Nanobody design against a Rhizobium GCN5-related N-acetyltransferase

The target was a GCN5-related N-acetyltransferase from Rhizobium, possibly a single domain of it.

Target sequence: MNEPRFPNDEGEAAWMVVQVSADEHWNAYHDIRRAVLFEARGLIGYDANHPDDRRDGHFPLLLLLENTPVGAARLDLMDDAAAWVRTVAIRAECQGKGYGRLLMAGLEKFASRHGVKRLVCGARRRRILRGARMDRR

Starting nanobody: QVQLVESGGGLVQPGGSLRLSCAASGFTLSDYNNYWVRQAPGKGPEWLSHMSSYKGSTKYTDSVKGRFTISRDNAKNTLYLQMNSLKPDDTAVYYCVAIDHYDPEDQYWGQGTQVTVSS

Predicted complex (target, then binder):
Amino acid sequence: MNEPRFPNDEGEAAWMVVQVSADEHWNAYHDIRRAVLFEARGLIGYDANHPDDRRDGHFPLLLLLENTPVGAARLDLMDDAAAWVRTVAIRAECQGKGYGRLLMAGLEKFASRHGVKRLVCGARRRRILRGARMDRR
Amino acid sequence: QVQLVESGGGLVQPGGSLRLSCAASGFTLSDYNNYWVRQAPGKGPEWLSHMSSYKGSTKYTDSVKGRFTISRDNAKNTLYLQMNSLKPDDTAVYYCVAIDHYDPEDQYWGQGTQVTVSS
Repeated sequence: MNEPRFPNDEGEAAWMVVQVSADEHWNAYHDIRRAVLFEARGLIGYDANHPDDRRDGHFPLLLLLENTPVGAARLDLMDDAAAWVRTVAIRAECQGKGYGRLLMAGLEKFASRHGVKRLVCGARRRRILRGARMDRR
Repeated sequence: QVQLVESGGGLVQPGGSLRLSCAASGFTLSDYNNYWVRQAPGKGPEWLSHMSSYKGSTKYTDSVKGRFTISRDNAKNTLYLQMNSLKPDDTAVYYCVAIDHYDPEDQYWGQGTQVTVSS
């Protein structure tokens, strides 16, 4: 099932946000997250085989530009029609170009199709501070 | 409230052994990747050992492989570092660290425990 495309105002680059399903998409998802979230920070411990990515209600997502994966995120369904947006990772060479916003826009549309009415963002430790004023339930 | 508390540091002679403990409260250690990190005076942090959140698999940096052993007691919610064949170069503050397997900004650090290896 194809995600809707959002046209680029700079004329014609197709972009879309897709749910990870094919092996090459899994490889790109893990490569982007490993490089951006772990290796760029000098951290070990990324586990591409961790079962959490494949749990019911967890949706790994990719941002594709002209079919090239450039960003990764994950949507985790929660109770009460809420979902947690897990940390967005954009390839280092693609950062600073607004692609995080495109990934979020596609993610929001994906979430809406799954009945999500409220998104919770941020890392777990910092999420409570932000959610306590706007989103605490 | 979330806390990691290291203990077991001290002064030890070269060739000696020491066991560090890291007690966690307010969260479950096995839900996170667990690490031992040390920082010697004037040096950057060195990530010594890792225990994964999923299968508890372990990894070690070359400088400690074969001499140090990371372990965890899930019932006590406590991480350990068994350090054998200690050398003066092992002198450092040792930190226990827990980092989310997905988002490394979700992390907790202990305050550290001093290990001094000296004649």

The target site combined a hydrophobic patch (L37, F38, L43), a loop running through G45 and H50, strand residues R74 and R86, and a helical stretch around R126. Numbering is sequential along each chain, not an antibody scheme. All structures were computed and all binding outcomes inferred from them, with nothing measured. Each variant was compared with the baseline, the best design up to that point.

Variant 1. Y102A, D103H and E105S, all in CDR3, were predicted to impair binding severely. They removed a ring lying against target R33, R74 and R86, a hydrogen bond to target T87 and a salt bridge to target R41. No reliable pose emerged.

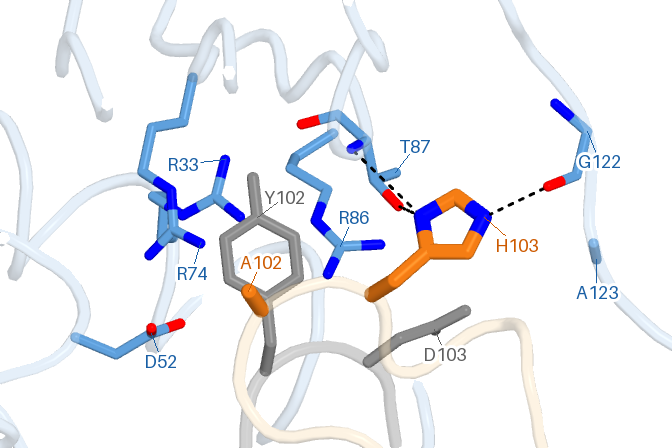
Y102A and D103H near target R74, R86 and T87, with old side chains gray, new ones orange and target residues blue. Here and below, any dashes link polar atoms that lie close in one sampled model; the discussion ignores those that don't recur across predictions.

Variant 2. The predicted effect of Y35M (CDR1), Y54I (CDR2) and P104L (CDR3) was strongly negative. The tyrosines had contacted target I44, H50 and P51, while the proline sat against the hydrophobic patch. Leucine is greasy but lacks proline's backbone constraint, which may have mattered, though the pose was too uncertain to tell.

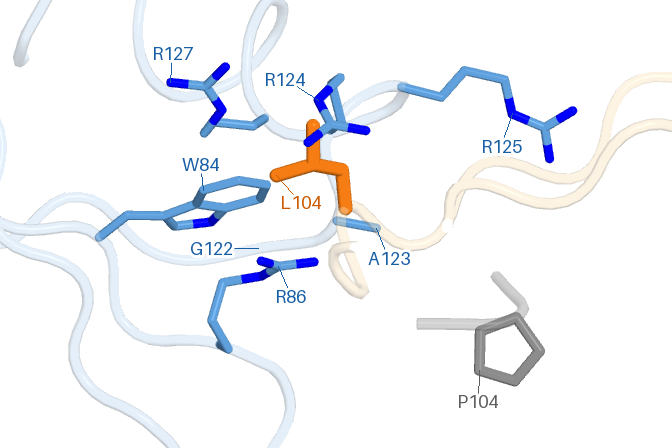
P104L, laid onto the earlier design's pose, with target W84, R86 and R124.

Variant 3. Y35F with Y54Q was predicted to impair binding greatly. Binder F35 still touched target I44 but lost the hydrogen bond to its backbone, and binder Q54 offered target H50 and P51 a flexible amide instead of a ring. CDR3 also lost bonds to target R124 and R125. Neither swap could be blamed alone.

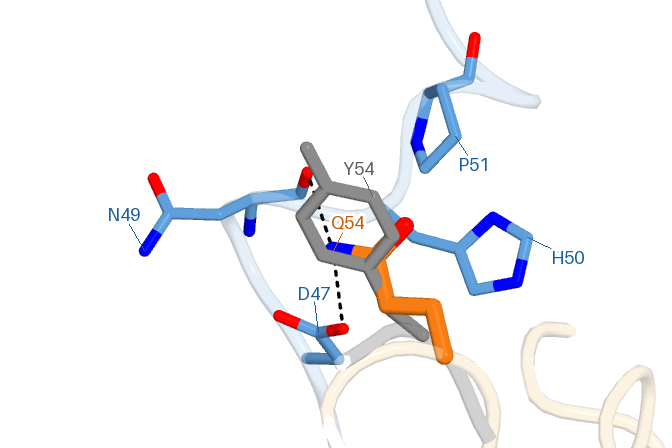
Y54Q beside target H50 and P51.

Variant 4. D103Y, P104I and D106Y had a large negative predicted effect. Bulky residues replaced the proline and two aspartates that had bonded to target T87 and R124, leaving no dependable pose.

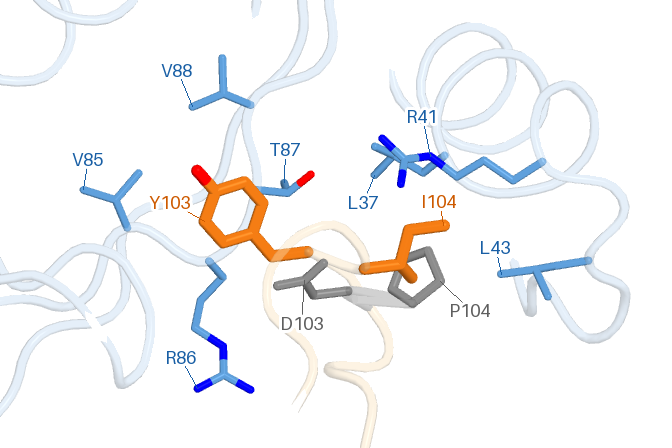
P104I and D103Y with target L37, R41, R86 and T87.

Variant 5. S53V, Y102F and D106Y were predicted to impair binding. Binder V53 touched target H50 without serine's hydrogen bond, while binder F102 stayed against the same three arginines. Binder Y106 traded the salt bridge to target R124 for contact with R126 as the pose shifted. The lost polar bonds may explain the decline.

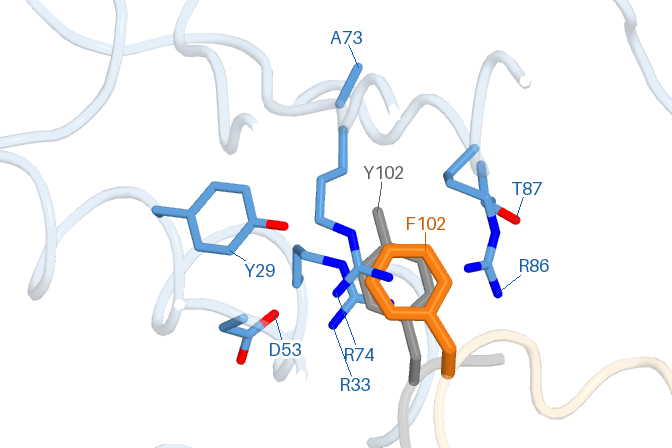
Y102F among target R33, R74 and R86.

Variant 6. For N33L (CDR1) and D100Y (CDR3), the predicted effect was sharply negative. Leucine could not repeat asparagine's hydrogen bond to the target G45 backbone, nor tyrosine the salt bridge to target R86. The complex could not be modelled reliably.

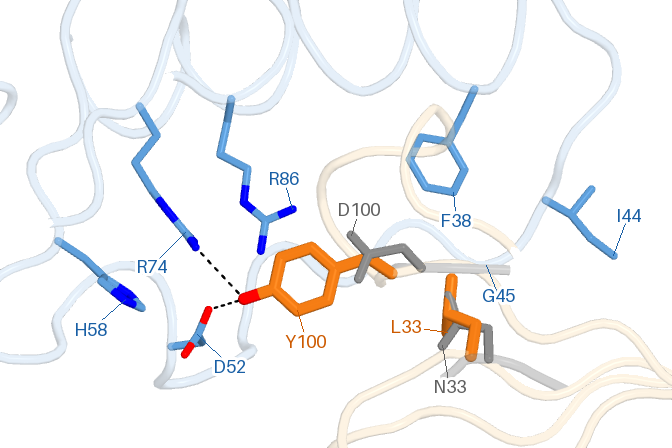
D100Y and N33L with target G45 and R86.

Variant 7. Y54Q, D100S and Y102K were predicted to impair binding heavily. Two contacting rings and the salt bridge to target R86 went at once. A lysine among the target's arginines would plausibly be repelled, but there was no trustworthy pose to check.

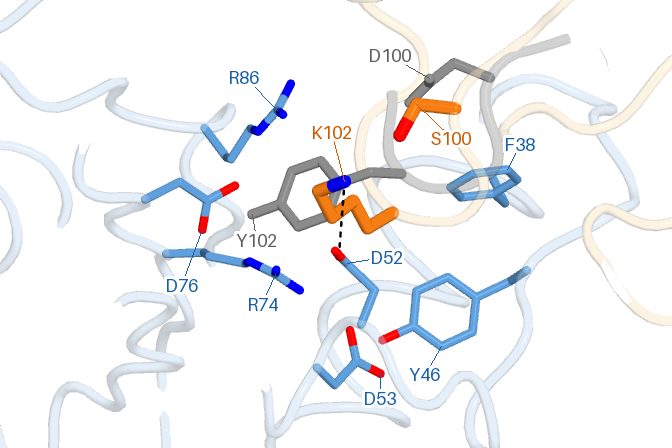
Y102K and D100S with target D52, R74 and R86.

Variant 8. N33D with Y102F was predicted to improve binding. Binder D33 lost the hydrogen bond to target G45. Binder F102, lacking a hydroxyl, gave up the bond to the target R74 backbone, bonded through its own backbone to target R33, and lay against target H50, D52, R74 and R86. The pose shifted, and binder H101 left target D52 for F38, Y46 and the D47 backbone. This reseating may explain the gain, but Y102F had also appeared in variant 5 and could not take sole credit. Both swaps were kept.

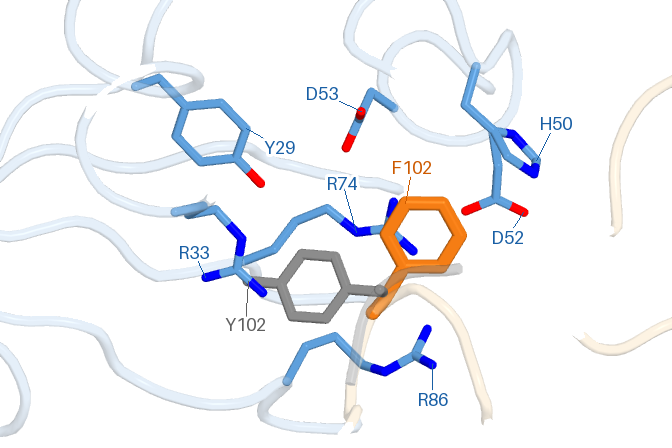
Y102F among target H50, D52, R74 and R86.

Variant 9. H50N (CDR2) and Y108R (CDR3) had a positive predicted effect. The smaller asparagine only grazed target I44 and G45, where histidine had rested, and binder K59 gained contact with G45. Binder position 108 merely brushed target R124 before and after. The contacts did little to explain the gain. This became the baseline.

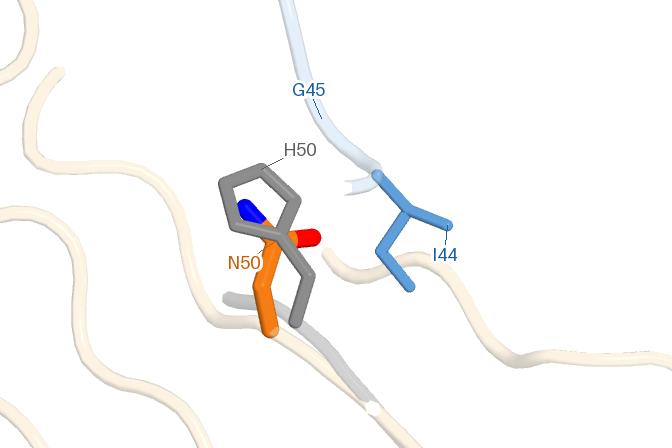
H50N beside target I44 and G45.

Variant 10. Y35N, Y54F and R108L were predicted to improve binding. Binder N35 made no lasting contact, so the tyrosine's hold on target I44 was dispensable here. Binder F54 kept a ring against target H50 and P51, and binder N50 displaced K59 as the partner of target G45. Binder L108 reached target I128, a hydrophobic pairing that probably suited this arginine-rich region better than another positive charge. All three swaps carried forward.

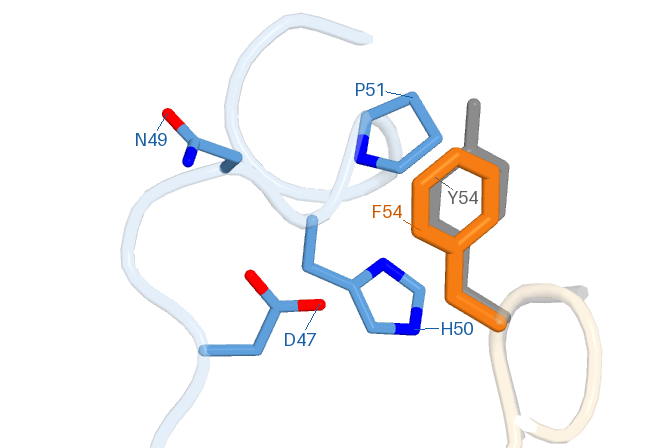
Y54F against target H50 and P51.

Variant 11. N50D, F102M and D103E had a strongly negative predicted effect. Binder D50 put a charge against target I44 and G45, and M102 kept the ring's neighbours but lost the backbone bond to target R33. Binder E103 still bonded to target R86 and T87, but no longer to the T87 backbone. The pose shifted, suggesting that shape mattered as well as charge.

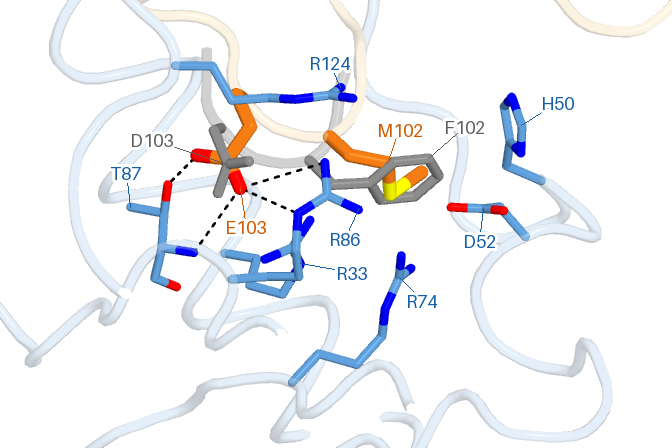
F102M and D103E with target R33, R86 and T87.

Variant 12. D103I with D106E was predicted to impair binding greatly. Isoleucine lay against target W84 and R86 but forfeited aspartate's salt bridge to R86 and hydrogen bonds to T87. That loss probably outweighed the new salt bridge from binder E106 to target R126.

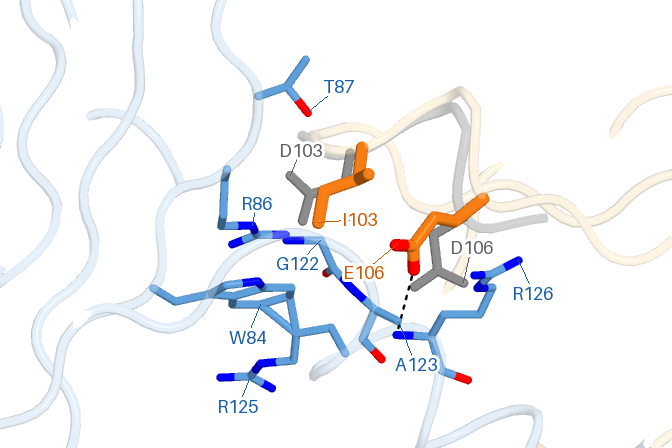
D103I and D106E with target W84, R86 and R126.

Variant 13. The predicted effect of F102L and D103W was severely negative. The ring against target R74 and R86 and the carboxylate bonding to R86 and T87 were both removed, and no credible pose remained.

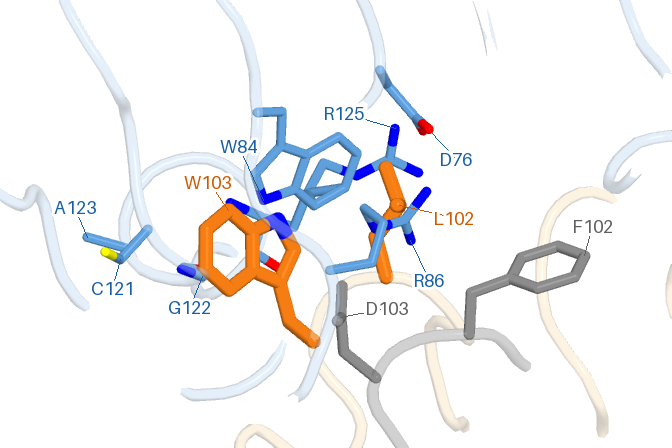
F102L and D103W, laid onto the earlier design's pose, with target W84 and R86.

Variant 14. S53A and D100I were predicted to impair binding sharply. Neither nonpolar side chain could maintain the earlier bonds, serine's to target H50 and aspartate's to target R86. The pose was unresolved.

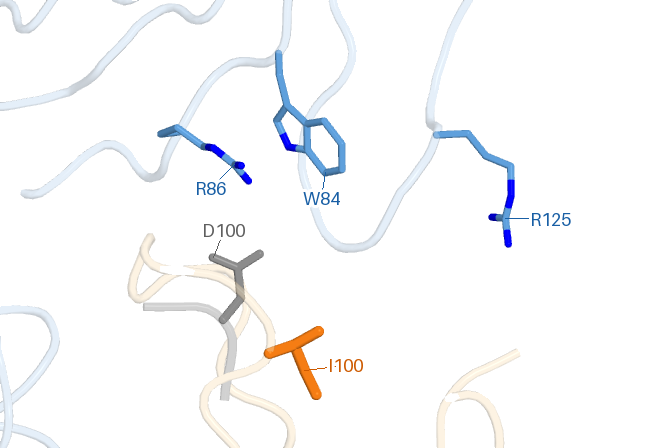
D100I with target W84, R86 and R125.

Variant 15. S53D, H101Y and Q107I had a large negative predicted effect, with no reliable pose. Binder Q107 had scarcely touched the target. The likelier causes were a new charge beside target H50 and a larger ring where histidine had fitted among target F38, Y46, D47 and H50.

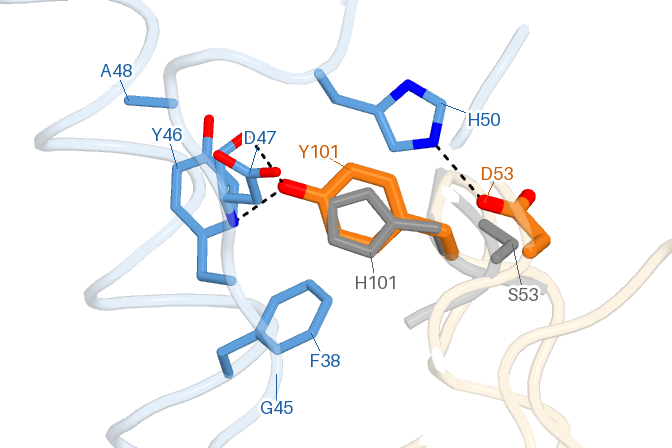
H101Y and S53D with target F38, Y46, D47 and H50.

Variant 16. H101Y with D106Q was predicted to impair binding heavily. Tyrosine kept most of histidine's contacts, but binder S53 lost its hydrogen bond to target H50, and the neutral Q106 only skimmed target R126, where aspartate had rested. These modest changes did not fully explain so large a drop.

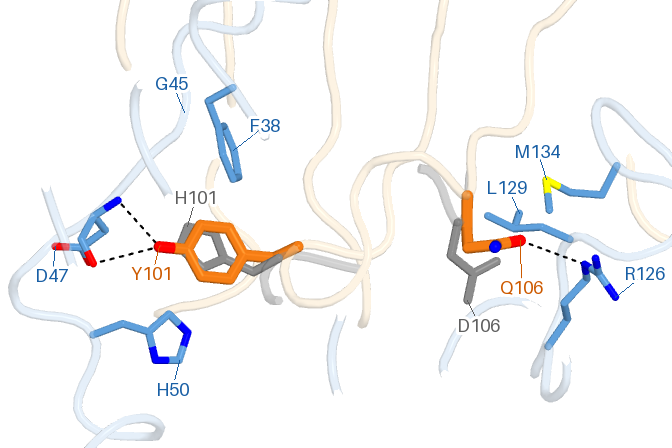
H101Y and D106Q with target F38, H50 and R126.

Variant 17. For Y32R (CDR1), N50Y and D106F, the predicted effect was strongly negative. Binder R32 lost tyrosine's contact with target I128, and binder F106 met target G122 instead of R126. Binder Y50 gained a hydrogen bond to the target G45 backbone, which apparently did not compensate.

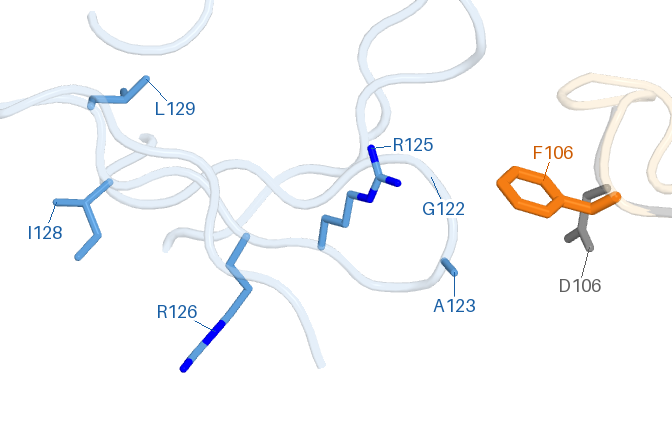
D106F with target G122, R126 and I128.

The best design was variant 10, carrying N33D, Y35N, H50N, Y54F, Y102F and Y108L. Its interface was confidently modelled, and it was predicted to bind far better than the start.

Final nanobody: QVQLVESGGGLVQPGGSLRLSCAASGFTLSDYDNNWVRQAPGKGPEWLSNMSSFKGSTKYTDSVKGRFTISRDNAKNTLYLQMNSLKPDDTAVYYCVAIDHFDPEDQLWGQGTQVTVSS

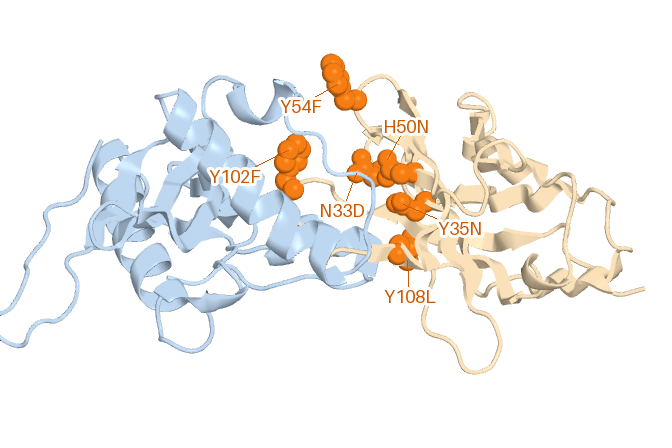
The final complex, with the target pale blue, the binder pale orange and side chains differing from the start as orange spheres.

Swaps always came in groups, so preferences at single positions remain inferences. The predictions favored an interface carried by binder positions 100 to 105. Aspartates at 100 and 103 paired with target R86, the latter also with T87, and E105 paired with target R41. Histidine at 101 fitted by target F38 and Y46, phenylalanine at 102 against target R74 and R86, and proline at 104 against target L37 and F38.

Around that core, the predictions favored binder S53 and an aromatic residue at 54 for target H50 and P51, asparagine at 50 by target G45, aspartate at 106 by target R126, and Y32 and L108 against target I128. They disfavored variants that replaced the CDR3 acids, even with glutamate, put a nonaromatic residue at 102, enlarged 101 or removed the proline. Every such variant was predicted to bind worse, even when it added contacts elsewhere.